A surface crowded with carboxylates poses a hard problem for a binder. Water solvates these groups well, so each one that is buried needs a new polar partner, and there is little nonpolar surface to help pay the cost. The target here, an acyl carrier protein from Pseudonocardiaceae, offered such a site across its helices and loops, and the binder was a nanobody. Nothing below was measured: every structure and outcome was computed.

Target sequence: MTQGVTGTPSALQDKIREIVAEELELDQDELSDTGHFVDDYDADSLSLITVIARIEKELGVAVPRDQLTEMATLEQVFAVVGQYATGESRGA

Starting nanobody: QVQLVESGGGLVQAGGSLRLSCAASGSTFGINMMGWYRQAPGKQREVVATSRLRRKPRYADSVKGRFTISRDNDKNTVDLQMNNLKPEDTADYYCRAGQRLPDGGIEYYWGQGTQVTVSS

Predicted structure:
Amino acid sequence: MTQGVTGTPSALQDKIREIVAEELELDQDELSDTGHFVDDYDADSLSLITVIARIEKELGVAVPRDQLTEMATLEQVFAVVGQYATGESRGA
Amino acid sequence: QVQLVESGGGLVQAGGSLRLSCAASGSTFGINMMGWYRQAPGKQREVVATSRLRRKPRYADSVKGRFTISRDNDKNTVDLQMNNLKPEDTADYYCRAGQRLPDGGIEYYWGQGTQVTVSS
């Protein structure tokens, strides 16, 4: 259950780093928050779609697939996840 | 638990070659990454090369074309063939493994290291 206002809490960020490292078969020490998934780590579309699916299933944050182009780095993933974890229920 | 044992380090002249080997033992199911790191005196530990099950290996820019990582999945070993060695390659070399756990997540392990010294 996430409660972030800006960005993603550090515990949730650590879990996202684990998911990304697993799907890209990386040591977490290789994975920087600013590294580009495709250019620096040889990620493909299926891996990134799988990351989104795992974030929803394991962390409870539903990120639409059309946000994929906005999530090329961990920093960007943290920003997008923070938006969908906190912005869904703003009242009418 | 996973235990990593490195071998193959030593003293070599510049331009020479060495082959490092690392064997993983213990509860080795789920190891999906094995790689080599190095640490020169007074410097931070840095990645040298990593071998991944489903993706091409990765190399530090400073070693591309000179070093080759290879992995034997049946034996859970990873080797680093180091050619055209330079004095700048002098460091302690460490094996590292990442193991996917049954409950999710990855546990990481280090070997004790093997010393490589490249004389000028």

Residues are numbered sequentially along each chain, not by an antibody scheme. The starting design, which had no reliably predicted binding position, was the current lead at the outset.

Trial 1 changed R to M at position 55 in CDR2 and G to N at position 104 in CDR3, and the binder was predicted to stick less tightly. Neither design could be placed with confidence, so contacts could not explain the loss. Both changes were dropped.

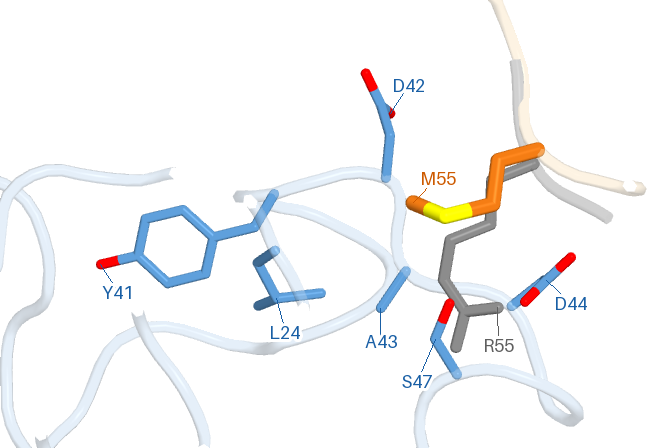
R to M at position 55 near target L24, D42 and D44, with the old side chain gray, the new one orange and the target blue. Dashes in these pictures mark polar contacts in a single prediction; the text counts only contacts that most of the models share.

Once trial 2 changed K to R at position 56 in CDR2 and G to H at position 105 in CDR3, the binder was expected to grip more tightly than the current lead. A credible complex emerged, in which R56 held target D42 through a salt bridge and a hydrogen bond from its own backbone. H105 only grazed target E22, R54 and E58. Neither change was tested alone, and both were carried forward.

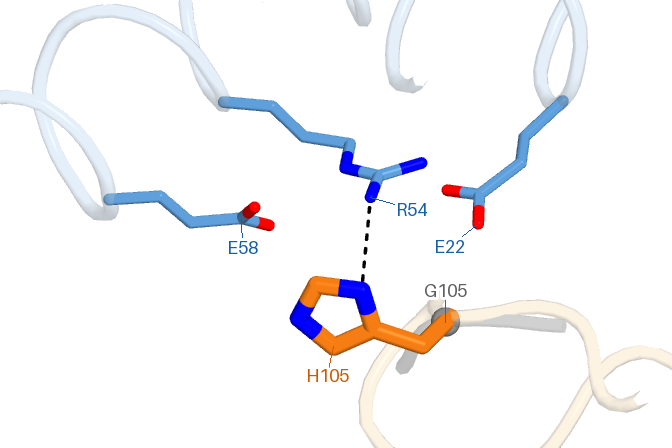
G to H at position 105, with target E22, R54 and E58.

In trial 3, the predicted consequence of M to P at position 33 in CDR1 was a large gain in binding. Both side chains merely brushed target E25, so the differences lay elsewhere. Binder R52 gained a salt bridge to target D42, and the backbones of binder L53 and R54 gained hydrogen bonds to E25, while N32 lost its packing and R56 its backbone bond. Proline restricts the backbone and may have settled the neighbouring loops. This design became the current lead.

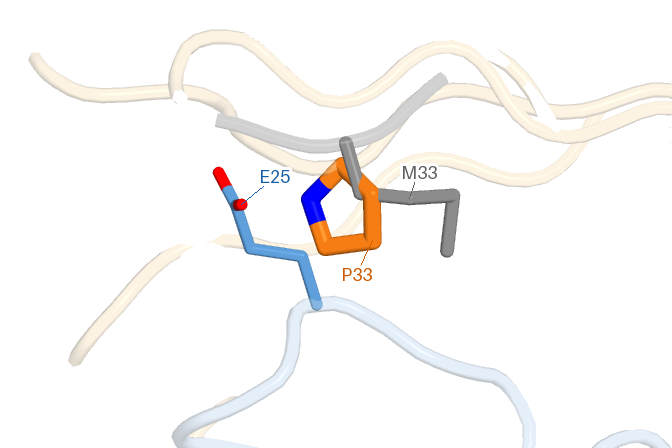
M to P at position 33, beside target E25.

With R to Q at position 96 in CDR3, the trial 4 variant was predicted to bind far more loosely. R96 had formed a salt bridge with target D27, and the variant could no longer be placed reliably. Glutamine can donate hydrogen bonds but is neutral, which suggested that the charge mattered. R96 stayed.

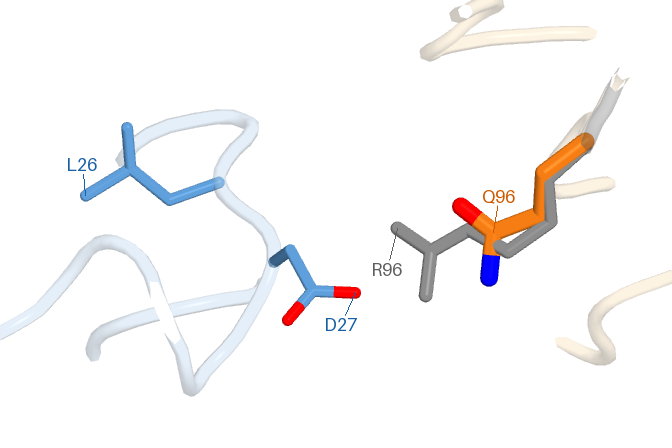
R to Q at position 96, with target L26 and D27.

Trial 5 changed G to W at position 104 and Y to V at position 108, both in CDR3, and the modelled binder stuck far less tightly. Position 104 remained at the fringe of the interface, and position 108 lost its faint contact with target L26. Further off, binder R52 lost its salt bridge to target D42, and binder Y37 stopped packing against target D27. The damage appeared to be indirect, and neither change was kept.

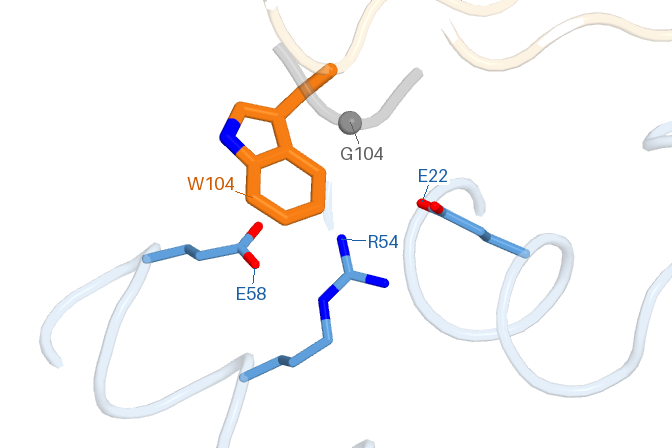
G to W at position 104, with target E22, R54 and E58.

After R to E at position 58 in CDR2, in trial 6, the predicted grip was far looser than the current lead's. R58 had rested against target L26 and Y41, paired with E30 and hydrogen-bonded to the backbone of D40. The variant had no dependable binding position, plausibly because a glutamate would be repelled by the acids nearby. It was set aside.

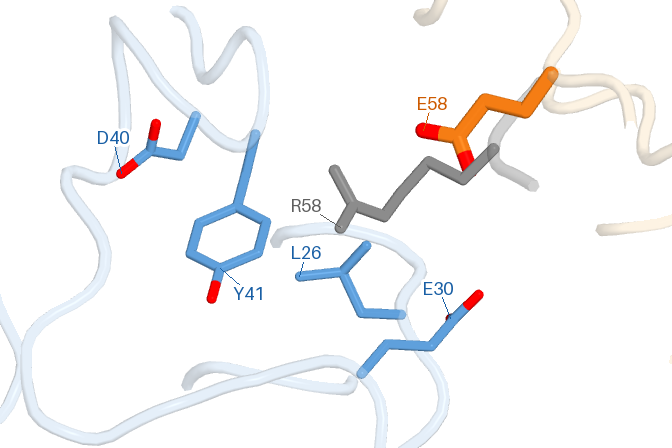
R to E at position 58, with target L26, E30, D40 and Y41.

Trial 7 combined N to H at position 32 in CDR1 with R to S at position 52 in CDR2, for a large computed loss of binding. N32's hydrogen bond to target E25 dwindled to a glancing contact. R52 had bonded to the backbones of target L24 and Y41, lain against E25 and L26, and paired with D42, whereas the short serine kept only the E25 packing. Either change could have been responsible, and both were discarded.

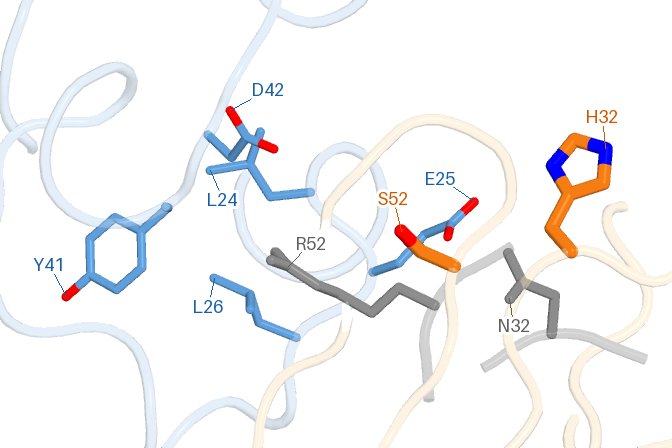
R to S at position 52 and N to H at position 32, with target L24, E25, L26, Y41 and D42.

Carrying R to V at position 58, the trial 8 variant was predicted to bind more tightly. Valine gave up the salt bridge and backbone hydrogen bond, and simply packed against target L26 and E30. Binder V47 and T50 gained packing against target D27 and L26 respectively, and R56 reached the backbone of target D39, although binder L53 and R54 let go of E25. A compact, neutral side chain may have allowed a closer fit around L26 without glutamate's repulsion. This became the current lead.

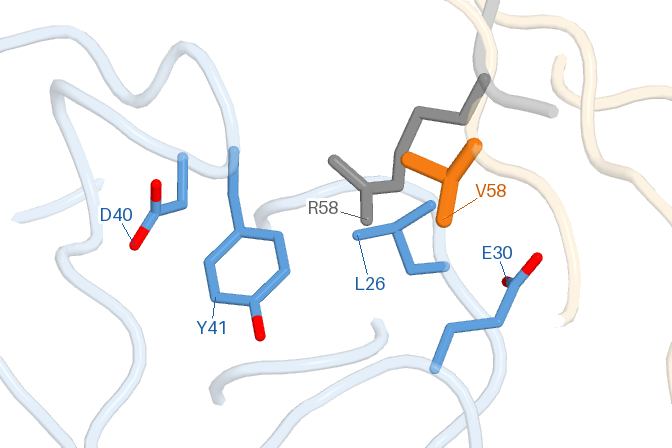
R to V at position 58, with target L26, E30, D40 and Y41.

Put simply, Y to V at position 108, made alone in trial 9, left the binder sticking far less tightly in the prediction. Tyrosine had only skimmed target L26, and valine skimmed D27, yet the whole binder shifted. Its framework residues Y37 and V47 lost their packing against D27, and R52 its salt bridge to target D42. Y108 may have supported the binder's own shape, and it was retained.

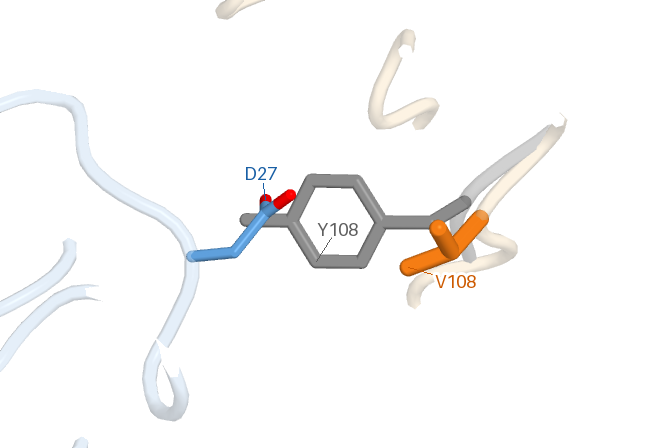
Y to V at position 108, near target D27.

Once R to K at position 52 was made in trial 10, the binder was expected to grip far more loosely than the current lead. No trustworthy complex remained, even though the charge was conserved. Arginine's flat guanidinium donates hydrogen bonds in several directions, and lysine's amine probably could not link target D42 with the L24 and Y41 backbones. R52 stayed.

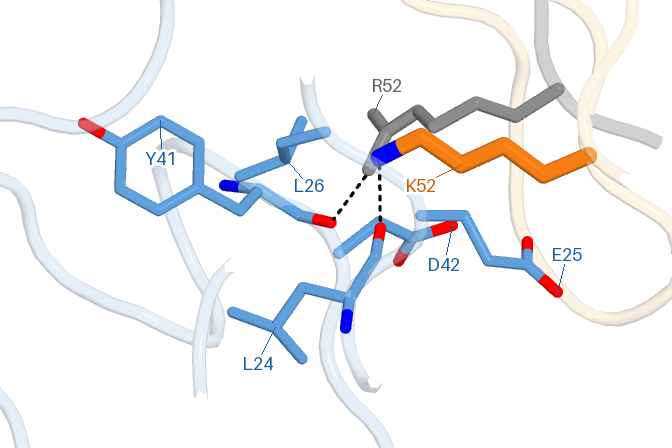
R to K at position 52, with target L24, E25, L26, Y41 and D42.

In trial 11, R to N at position 52 with G to K at position 104 brought a large predicted loss. R52's network and G104's light contact with target E22 and E23 gave way to an uncertain placement. The pair preserved the binder's net charge, suggesting that overall charge could not replace a well-positioned arginine. The current lead stood.

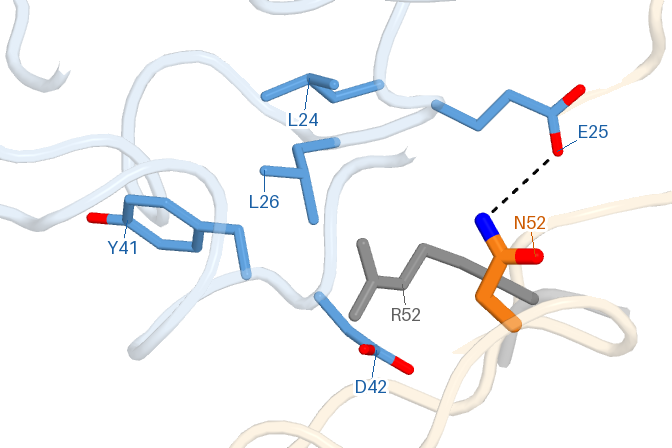
R to N at position 52, with target L24, E25, L26, Y41 and D42.

The trial 12 variant, with T to V at position 50 and R to K at position 55, both in CDR2, was modelled as binding far more loosely. R55 had formed salt bridges with target E25 and D44, and hydrogen bonds to S47 and the backbones of E23 and D42. Lysine merely leaned on target L24. Valine, lacking threonine's hydroxyl, touched target E30 without hydrogen-bonding to it. Both changes removed polar contacts, and neither was kept.

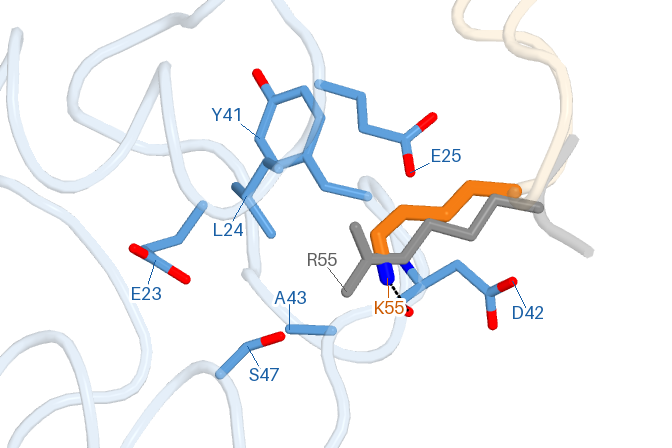
R to K at position 55, with target E23, L24, E25, D42 and S47.

Trial 13 paired T to V at position 50 with R to H at position 100 in CDR3, and the binder was predicted to stick far less tightly. The hydrogen bond to target E30 vanished again, and the shorter, mostly neutral histidine lost R100's salt bridge to target E23. As in trial 12, binder Y37 switched its hydrogen bond from target D27 to E30. That pointed to the shared valine without isolating it. Both changes were dropped.

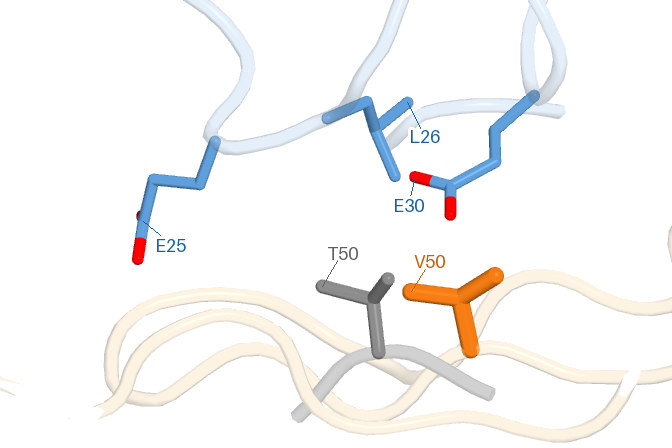
T to V at position 50, with target E25, L26 and E30.

After R to H at position 55 in trial 14, the computed grip was far looser than the current lead's. Histidine hydrogen-bonded to target E25 and S47 but made none of arginine's salt bridges, and binder Y37 and V47 lost their hold on target D27. Hydrogen bonding without the reach and charge seemed insufficient, and R55 remained.

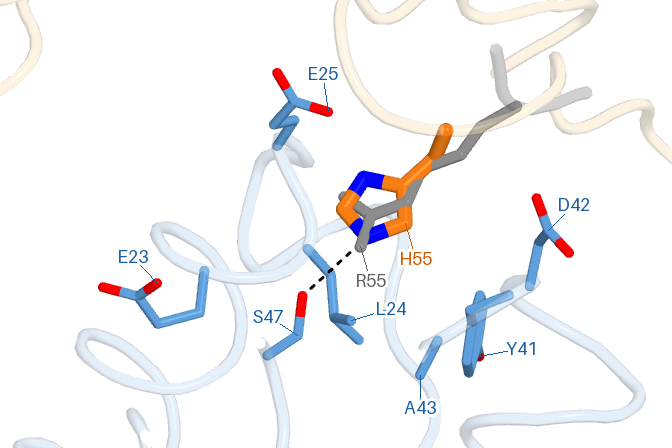
R to H at position 55, with target E23, L24, E25, D42 and S47.

In trial 15, the predicted consequence of P to I at position 33 was a large loss. Isoleucine packed against target E25 as proline had. However, binder R52 lost its salt bridge to target D42, R100 swapped target E23 for E25, and H105 lost a hydrogen bond to target E22. Since methionine and isoleucine both fared poorly, proline's value probably lay in its backbone constraint. It was kept.

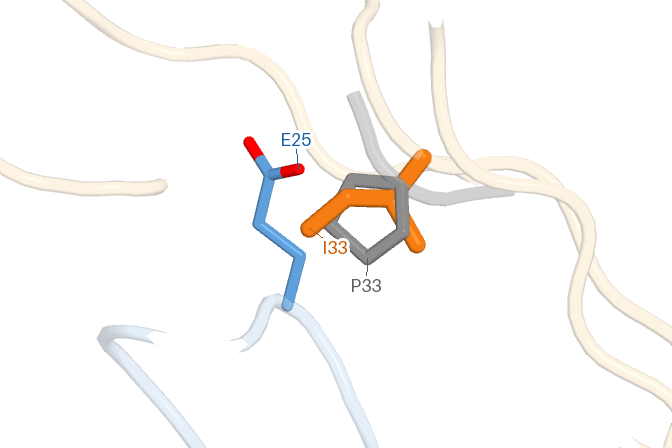
P to I at position 33, beside target E25.

With Y to N at position 108, the trial 16 variant was expected to bind far more loosely. Tyrosine's slight touch on target L26 disappeared, as did the salt bridges from binder R52 to target D42 and from binder R96 to target D27. Smaller residues, both polar and nonpolar, had now lost ground here, consistent with a supporting role for the aromatic ring. Y108 stayed.

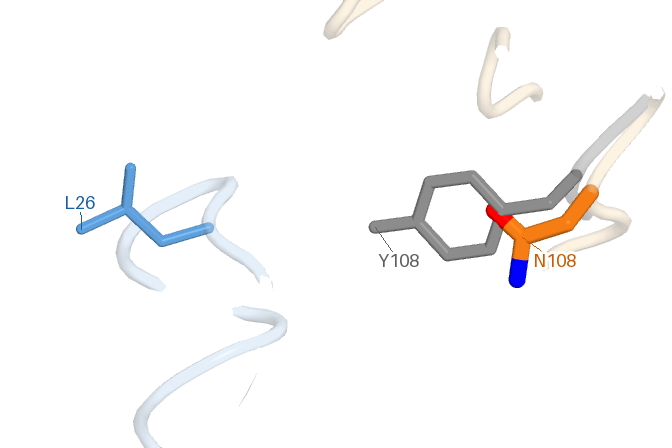
Y to N at position 108, near target L26.

Trial 17 changed R to W at position 55, which made the modelled binder stick less tightly. Tryptophan lay against target L24, E25, D42 and S47 and kept the hydrogen bond to the D42 backbone. It could form no salt bridges, though binder R54 picked one up with target D44. These compensations may explain why the loss was milder than with histidine. The current lead was unchanged.

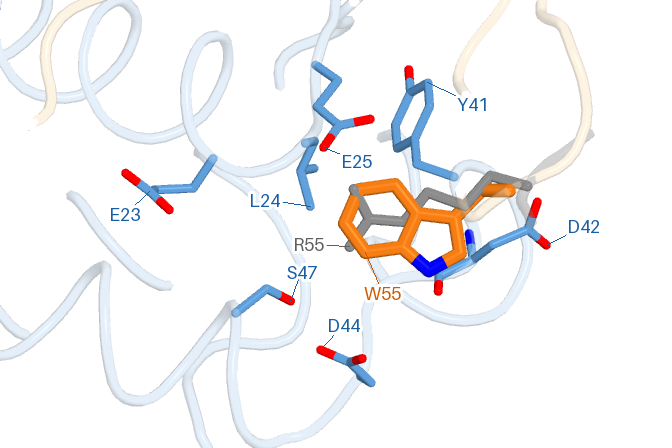
R to W at position 55, with target L24, E25, D42, D44 and S47.

Once trial 18 changed R to K at position 56 and G to D at position 104, the predicted grip was looser than the current lead's. Lysine kept the packing and backbone hydrogen bond to target D42, but lost the salt bridge and the bond to the D39 backbone. Binder R52 also lost its pairing with D42. The new aspartate hovered near target E22 and E23, where repulsion may have contributed. Neither change was carried forward.

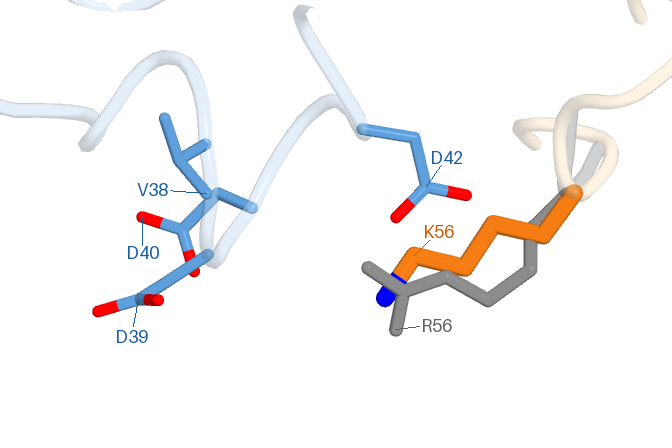
R to K at position 56, with target V38, D39, D40 and D42.

In trial 19, R to E at position 55 produced a large computed loss of binding. The variant could not be placed with confidence. A carboxylate where arginine had paired with target E25 and D44 presumably turned attraction into repulsion, and the change was dropped.

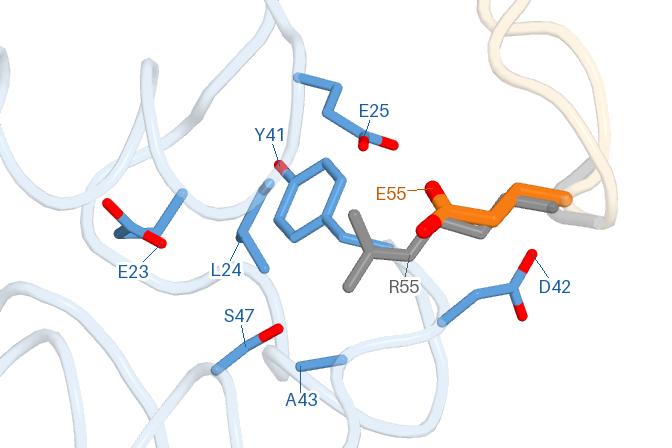
R to E at position 55, with target E23, L24, E25, D42 and S47.

The best design was the one from trial 8, predicted to bind far better than the start. It carried M to P at position 33, K to R at position 56, R to V at position 58 and G to H at position 105.

Final sequence: QVQLVESGGGLVQAGGSLRLSCAASGSTFGINPMGWYRQAPGKQREVVATSRLRRRPVYADSVKGRFTISRDNDKNTVDLQMNNLKPEDTADYYCRAGQRLPDGHIEYYWGQGTQVTVSS

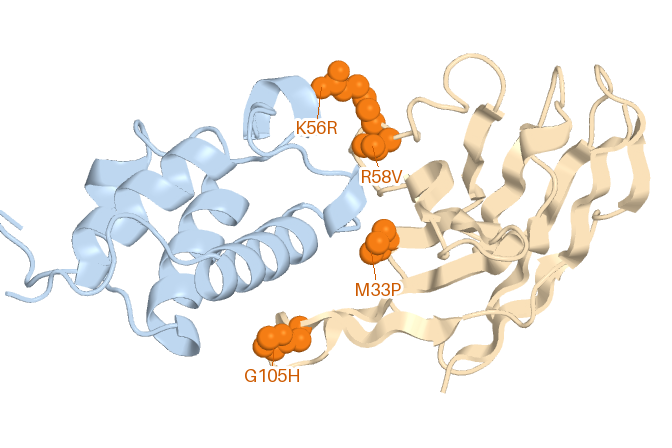
The whole final complex, with the target pale blue, the binder pale orange and the side chains that differ from the start as orange spheres.

Against this target, the predictions favored arginines at binder positions 52, 55 and 56, clustered around target D42 and bonding to both carboxylates and backbone. The evidence was firmest at 52 and 55, where single changes were tested. In CDR3, R96 and R100 added salt bridges to target D27 and E23, while H105 and the I106 backbone bonded to target E22. Neutral donors at binder N32, Y37 and T50 met target E25, D27 and E30 respectively.

The predictions also favored residues that seemed to shape the fit: proline at 33, a compact nonpolar side chain at 58 and tyrosine at 108. Glycine at 104 was never bettered, though it was only replaced alongside other changes. They argued against adding acids at the interface, treating lysine as equivalent to arginine, and assuming that a residue with little target contact was free to change.